Biochemist: The antibody covers a patch of strands and connecting loops on a cupin domain-containing protein from Bacillota.

The target sequence is: MYGKGRAFTHCTLQPGCSIGFHLHENESETYYIYSGTGEFNDNGVISTVSAGDVTFTGAGEGHGLKNIGSEPLEFIALILYK

The starting Fv is: VH: EVHLVESGGALVKPGGSLKLSCAASGFTLSTRLSSWVRQTPDKRLEWVATILSVSGDTYYPDSVKGQFTISRDNAKNTLYLQMSSLKSEDTAMYYCSINYSLRKYYWGQGTSVTVSS VL: DVLMTQTPLSLPVSLGDQASISCKSSQSHVHSGGKIYVEWYLQKPGQSPKLLVYKTSNLASGVPDRFSGSGSGTDFTLKISRVEAEDLGTYYCFQPLKYSRAFGGGTKLEIK

Structure prediction before any mutation:
């Protein structure tokens, strides 16, 4: 990542699994949703995410993601430093 | 092809009850954040209920809390709004509004509720 | 409860004009690190509302790039760079926070 970031990772959440709400300091995180459906918490705004959606969480912000479907939720996580 | 069809709207007397339905086809309703929104005769829009996906957590504005209940029947792929103790101010067109993805909501055509003596 | 105040209530325009609609929230945020986000909807006569903008500035599917959303804190704006006939109708802002969701009062965009 040339010192510009720390992750570019394919992630899988099995049905019923989640990434708990958390804050990012001095970094951003982007999710690209590849397949499946999830419930996304964006600083207290709850939304449905589906394949093709892109989320962006900036420095000082928080997010969470829950797989509420019956299929794996597959996504790419990109973390870039501020 | 996605379709949403609301039904159950009627003329009722004050204090009456109604149950509205929103039948969904072309996608699985249970995996999507789902809401009821009403439009009053003066064209104002008012959110009245949300149900989260599998968790089933529900949220209401104070104006209808304890009066309205949102629910879902996954086998029928149908969203419901149970309304009780209806008042004249509940007169509106009632829409189901489905958060399909970040970039797309689907709304039905609406079902009309009139509360009048 | 978060209130959303929309101005103007009526916006008469000529085709090809720029248009600007304002939406103000009664609160600046509700959670640590959180922000008020808005969505924008267009409702044409006899139709249900259609999503134009989500998370303040992102265009929904199929929305032309003459639409833009902006804002932060309590102040939010929808702009149309060149109004077309298909853009006429009533615009609503919406704050979609989990337990305090609210629409603005609407702005009717109409030919003067």
């Amino acid at each position: 990542m040339y010192g510009k970031g720390r992750a570019f990772t394919h992630c899988t959440l099995q049905p019923g699994c989640s990434i708990g709400f958390h804050l990012h300091e001095n970094e951003s995180e982007t999710y690209y949703i590849y397949s499946g459906t999830g419930e996304f918490n964006d600083n207290g705004v709850i939304s449905t995410v589906s394949a093709g959606d892109v989320t962006f969480t900036g420095a000082g912000e928080g997010h969470g993601l829950k797989n509420i479907g019956s299929e794996p939720l597959e996504f790419i996580a990109l973390i870039l430093y501020k | 092809e996605v379709h949403l069809v609301e039904s159950g709207g009627a003329l009722v007397k004050p204090g009456g009850s109604l149950k509205l339905s929103c039948a969904a086809s072309g996608f699985t309703l249970s995996t999507r954040l789902s809401s009821w929104v009403r439009q009053t005769p003066d064209k104002r829009l008012e959110w009245v209920a949300t149900i989260l996906s599998v968790s089933g957590d529900t949220y209401y504005p104070d104006s209808v809390k304890g009066q309205f209940t949102i629910s879902r029947d996954n086998a029928k792929n149908t969203l419901y709004l149970q309304m009780s103790s209806l008042k004249s101010e509940d007169t509106a067109m009632y829409y189901c509004s489905i958060n399909y993805s970040l970039r797309k909501y689907y709304w039905g055509q609406g079902t009309s509720v009139t509360v009048s003596s | 409860d978060v209130l959303m105040t929309q101005t103007p209530l009526s916006l008469p325009v000529s085709l090809g004009d720029q248009a600007s609609i304002s939406c103000k929230s009664s609160q600046s945020h509700v959670h640590s690190g959180g922000k008020i986000y808005v969505e924008w909807y267009l409702q044409k006569p006899g139709q249900s509302p259609k999503l134009l903008v989500y998370k303040t500035s992102n265009l929904a599917s199929g929305v032309p790039d003459r639409f833009s959303g902006s804002g932060s804190g309590t102040d939010f704006t929808l702009k149309i760079s060149r109004v077309e006939a298909e853009d006429l109708g009533t615009y609503y802002c919406f704050q979609p926070l989990k337990y305090s969701r609210a629409f603005g009062g609407g702005t009717k965009l109409e030919i003067k």

How should I read the trials?

Structural biologist: All structures and binding outcomes here are computed predictions, and none comes from an experiment. Each trial modifies the reference, meaning the best design so far, and is compared with it. HC and LC mark the antibody's heavy and light chains, and residues without a prefix belong to the target. Numbering is sequential along each chain.

Biochemist: What happens in the first trial, with HC Y100K?

Structural biologist: The modelled interaction gets weaker. The tyrosine's backbone hydrogen-bonds to S50, whereas lysine only grazes T48 and S50. HC R32 also loses its packing against T48, and HC N99 a hydrogen bond to it, which suggests that the change unsettles its neighbours.

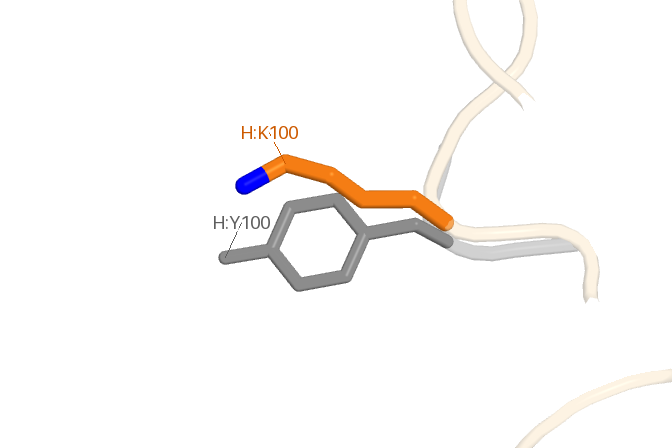
HC Y100K, with the old side chain gray and the new one orange; target residues, blue in close-ups, are too distant to appear here. Throughout, dashed lines are the polar contacts of just the one model drawn; the text goes by what most predictions agree on, which may be fewer bonds.

Biochemist: And HC R32H, in CDR-H1?

Structural biologist: Predicted affinity is about the same. Histidine rests against T48 as arginine does, so that contact apparently doesn't require arginine. The starting design remains the reference.

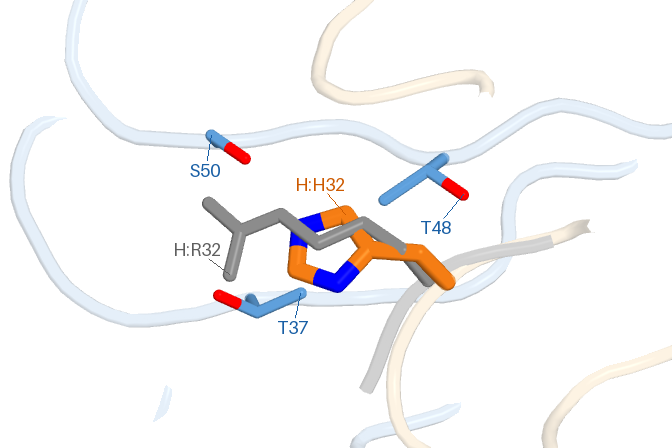
HC R32H with target T37, T48 and S50.

Biochemist: What about HC S55T with LC G33L/K55Q?

Structural biologist: Predicted affinity is lower. LC K55, in CDR-L2, forms a salt bridge with D42 and a hydrogen bond to the backbone of F56. Neutral glutamine keeps neither, although LC K35 picks up a bridge to D42. Light-chain packing against G44 and V45 also goes. HC position 55 has no stable contact either way, and LC L33 only skims N43 and G44. Losing the lysine is a plausible cause, but the trial doesn't isolate it.

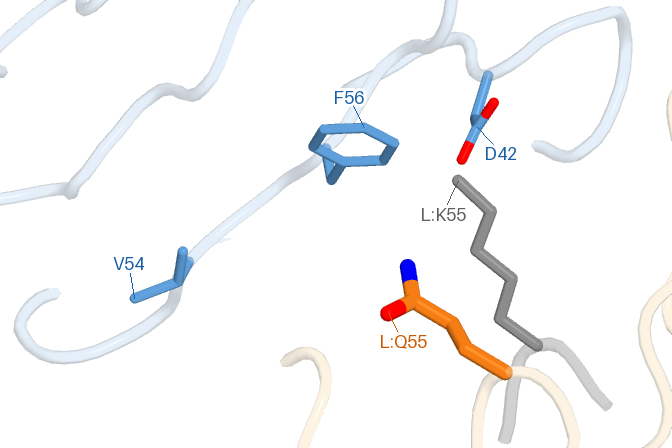
LC K55Q with target D42, V54 and F56.

Biochemist: How does HC N99D/Y100R/L102A fare, in CDR-H3?

Structural biologist: The modelled interaction gets much weaker, and the antibody can't be placed reliably. In the reference, these residues hydrogen-bond to T48, S50 and D53, while the leucine lies against V49 and D53. Alanine would remove much of that packing surface, though any of the changes could be responsible.

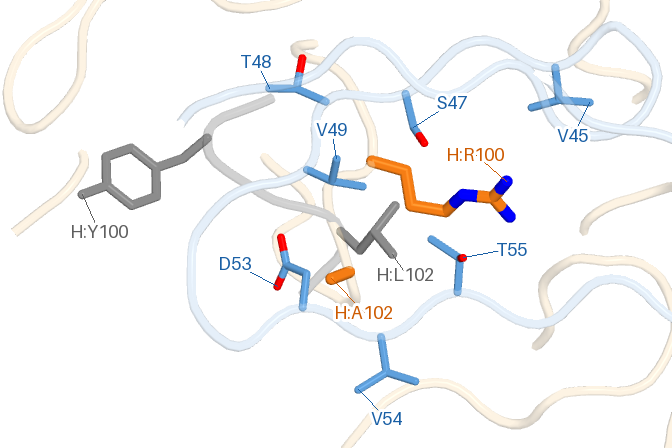
HC Y100R/L102A with target residues including T48, V49 and D53.

Biochemist: And HC Y100P alone?

Structural biologist: Predicted affinity is far lower, with no dependable pose. Proline restricts the backbone and lacks an amide hydrogen, so it may disrupt the loop shape that supports the bond to S50. That wouldn't account for the lysine result, so the tyrosine itself may matter too.

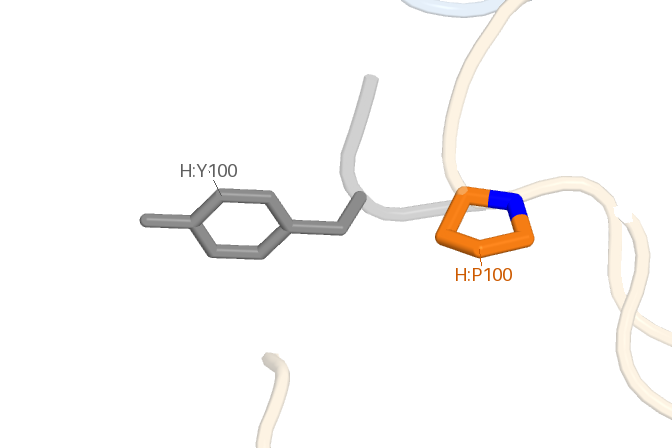
HC Y100P, with no target residue near enough to draw.

Biochemist: What comes of HC T31Y/S53E with LC L97V?

Structural biologist: A much weaker modelled interaction, again without a trustworthy pose. HC S53 normally hydrogen-bonds to E39, so glutamate could set like charges against each other. Tyrosine adds bulk where HC T31 brushes the target, and valine shortens the side chain that meets G44. Their effects can't be separated.

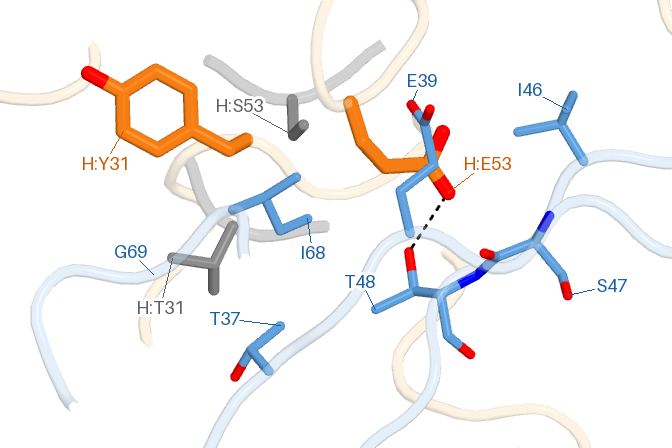
HC T31Y/S53E with target residues including T37, E39, T48 and I68.

Biochemist: What does HC L52F/S101R/L102I do?

Structural biologist: It leaves predicted affinity roughly level. Phenylalanine settles against I46, arginine gains a salt bridge to D53, and isoleucine keeps the backbone pairing with T48. However, HC L33, HC N99 and HC Y100 each lose a backbone hydrogen bond, so gains and losses may cancel.

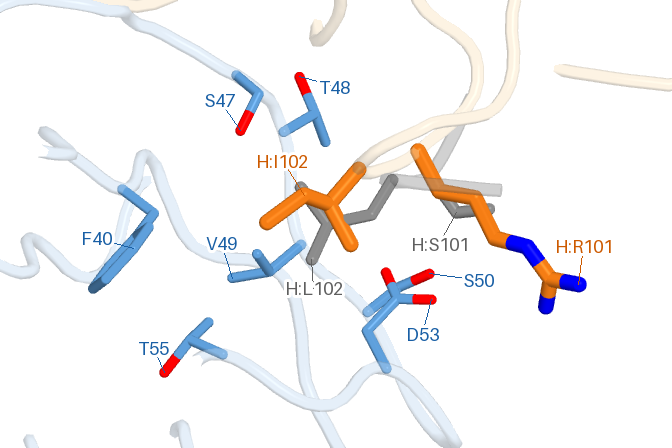
HC S101R/L102I with target residues including S47, T48, V49 and D53.

Biochemist: And HC L52Y by itself, in CDR-H2?

Structural biologist: The modelled interaction holds steady. The aromatic ring lies against I46, which leucine scarcely reaches, and HC T31 gains packing with I68, but LC L97 loses its own with G44. Extra bulk here brings no evident benefit.

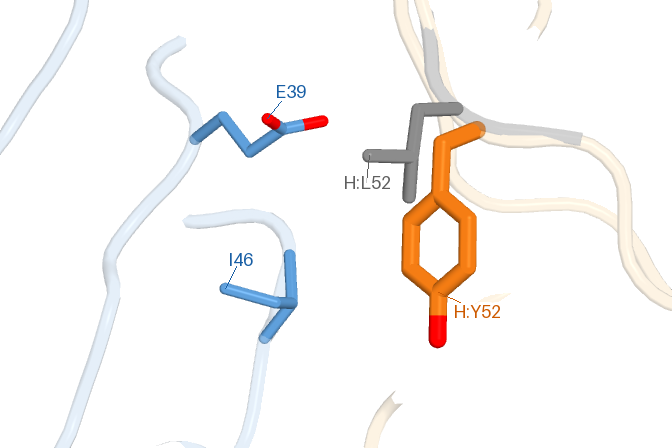
HC L52Y with target E39 and I46.

Biochemist: What about HC T31G, in CDR-H1?

Structural biologist: Predicted affinity hardly moves. Threonine makes only glancing contact with T37, T48, I68 and G69, and glycine still brushes I68, so this side chain seems dispensable. The reference is still the starting design.

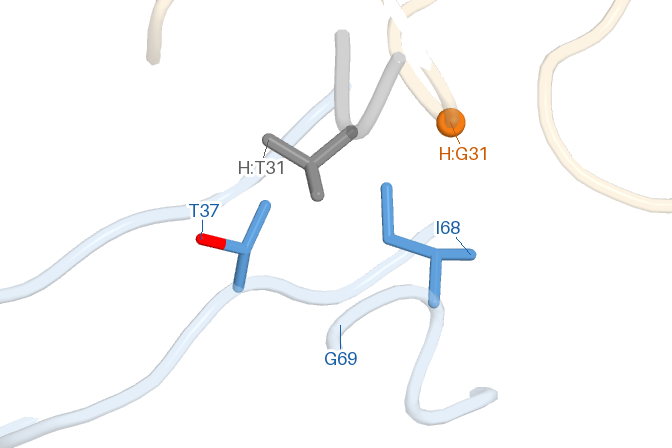
HC T31G with target T37, I68 and G69.

Biochemist: How does HC S30R/R32K/N99Q fare?

Structural biologist: The modelled interaction gets much stronger, and this becomes the reference. Where serine has no lasting contact, HC R30 hydrogen-bonds to the backbone of I68, and HC T31 now packs against that residue. HC Q99 keeps asparagine's hydrogen bonds with T48 and extends its packing to S47. HC K32 touches T48 more lightly than arginine does, and LC L97 loses its packing with G44. Longer reach at HC positions 30 and 99 may explain the gain, but neither change is tested alone.

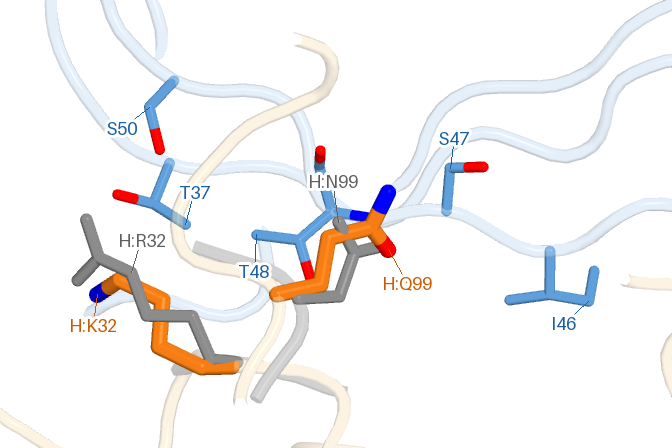
HC R32K/N99Q with target T37, I46, S47, T48 and S50.

Biochemist: From that reference, what does HC R103A do?

Structural biologist: Predicted affinity is much lower. This CDR-H3 arginine lies against G52 and forms a salt bridge with D53. Alanine loses both contacts, presumably because it has neither the length nor the charge.

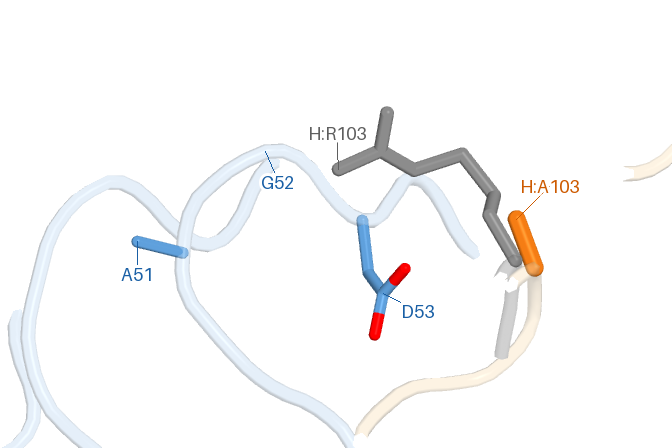
HC R103A with target A51, G52 and D53.

Biochemist: And LC K98Q, in CDR-L3?

Structural biologist: There is little difference in predicted affinity. The backbone hydrogen bond with G44 disappears, but glutamine sits against I46 as lysine does, so the charge seems unnecessary. The reference keeps lysine.

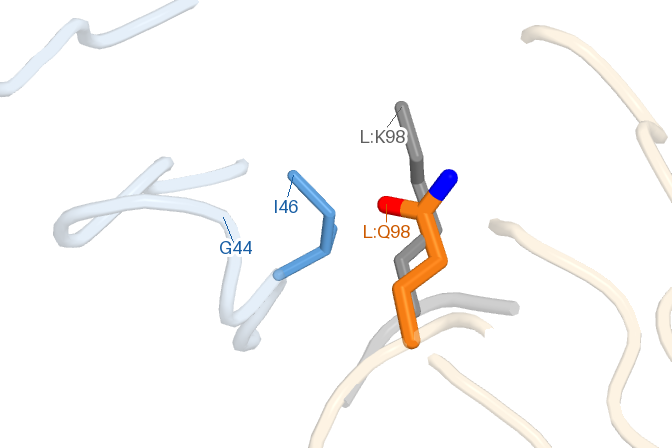
LC K98Q with target G44 and I46.

Biochemist: What about HC Y100N?

Structural biologist: The modelled interaction becomes far weaker, and no reliable pose emerges. Asparagine could in principle make the same backbone bond to S50, so the contacts don't explain this. Since lysine and proline also lose ground, the tyrosine ring may help hold the loop in shape.

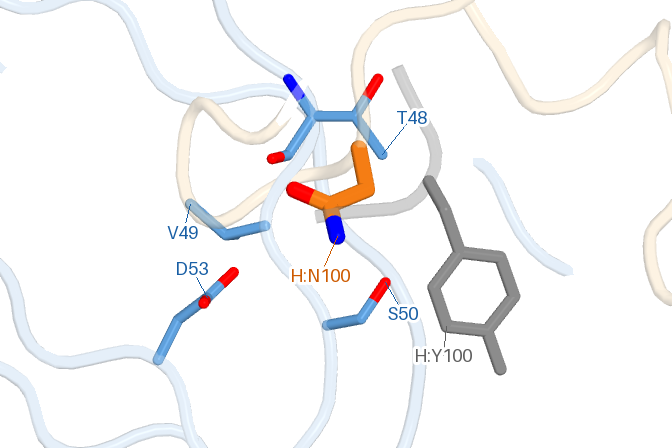
HC Y100N laid onto the reference pose, with target T48, V49, S50 and D53.

Biochemist: What happens with HC R103K?

Structural biologist: Predicted affinity drops sharply. Lysine keeps the positive charge and hydrogen-bonds to the backbone of G52, but makes no salt bridge with D53. LC Y37 also loses its hydrogen bond to N43. Taken with the alanine result, this suggests that the site needs the reach and geometry of arginine's guanidinium group.

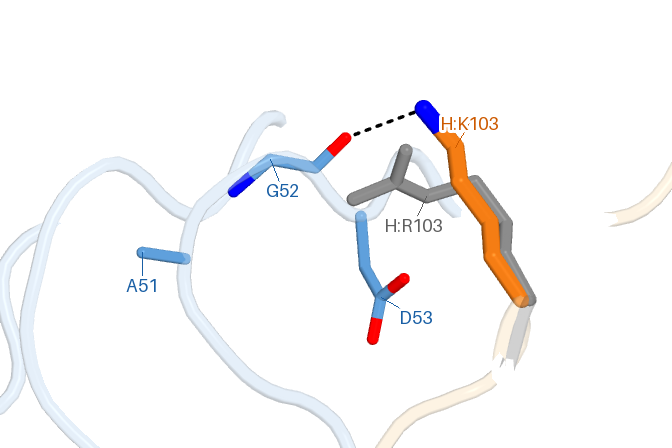
HC R103K with target A51, G52 and D53.

Biochemist: And HC L33I/S101K with LC G34R?

Structural biologist: The modelled interaction is about as strong as before. HC K101 turns serine's light contacts into hydrogen bonds with S50 and A51 and a salt bridge with D53. Meanwhile, HC I33 lacks leucine's backbone bond to T48, LC R34 trades a backbone bond with N43 for packing against F21, and HC R30 lets go of I68. These exchanges may balance out, and the changes aren't kept.

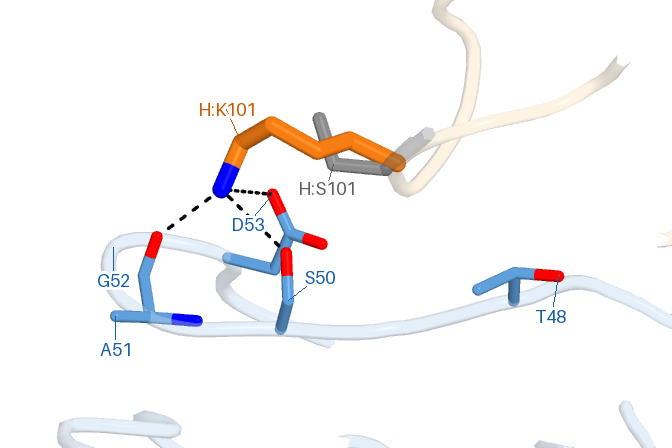
HC S101K with target T48, S50, A51, G52 and D53.

Biochemist: What does LC P96A do, in CDR-L3?

Structural biologist: Predicted affinity is higher, and the change is kept. The contacts don't readily explain why. Alanine touches V45 less than proline does, LC K98 shifts its packing from I46 to G44, LC K35 loses its salt bridge with E61, and LC Y37 its hydrogen bond to N43. Removing proline's constraint may let the loop sit more comfortably.

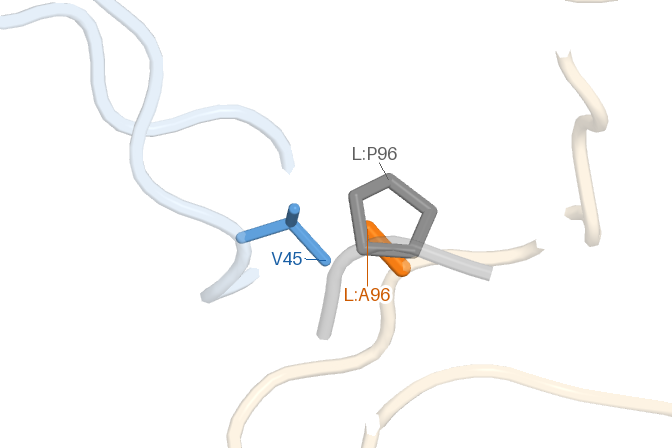
LC P96A with target V45.

Biochemist: Which design is best overall?

Structural biologist: The one carrying HC S30R/R32K/N99Q and LC P96A. Its predicted affinity is far higher than the starting design's, and its interface is modelled with confidence.

Its sequence is: VH: EVHLVESGGALVKPGGSLKLSCAASGFTLRTKLSSWVRQTPDKRLEWVATILSVSGDTYYPDSVKGQFTISRDNAKNTLYLQMSSLKSEDTAMYYCSIQYSLRKYYWGQGTSVTVSS VL: DVLMTQTPLSLPVSLGDQASISCKSSQSHVHSGGKIYVEWYLQKPGQSPKLLVYKTSNLASGVPDRFSGSGSGTDFTLKISRVEAEDLGTYYCFQALKYSRAFGGGTKLEIK

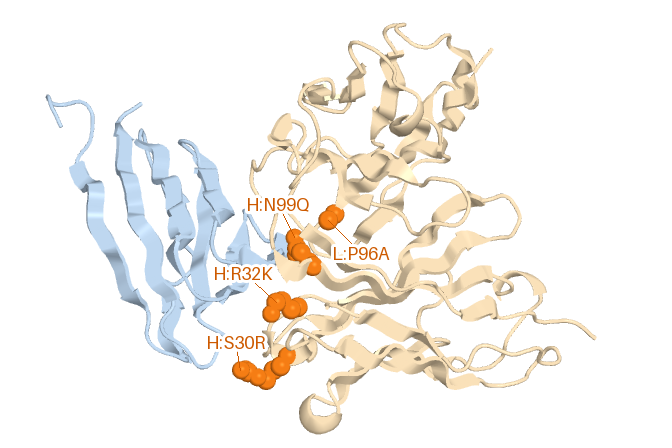
The final complex, with the target pale blue, the antibody pale orange and the side chains that differ from the start as orange spheres.

Biochemist: So what does this target want from a binder?

Structural biologist: The predictions favor a CDR-H3 that hydrogen-bonds along T48 and S50, with tyrosine at HC 100, a branched hydrophobic side chain at HC 102 against V49, and arginine at HC 103 paired with D53. They also favor, as a set with HC K32, glutamine at HC 99 against S47 and T48 and arginine at HC 30 reaching the backbone of I68. In the light chain, they prefer alanine to proline at LC 96.

On the less certain evidence of combined changes, they favor keeping lysine at LC 55 for D42 and a small hydrogen-bonding residue at HC 53, avoiding an acid opposite E39. Aromatic rings at HC 52 and positive charges at HC 101 add contacts without a net predicted gain in these trials. The clearest things to avoid are replacing HC Y100 and replacing HC R103, even with lysine.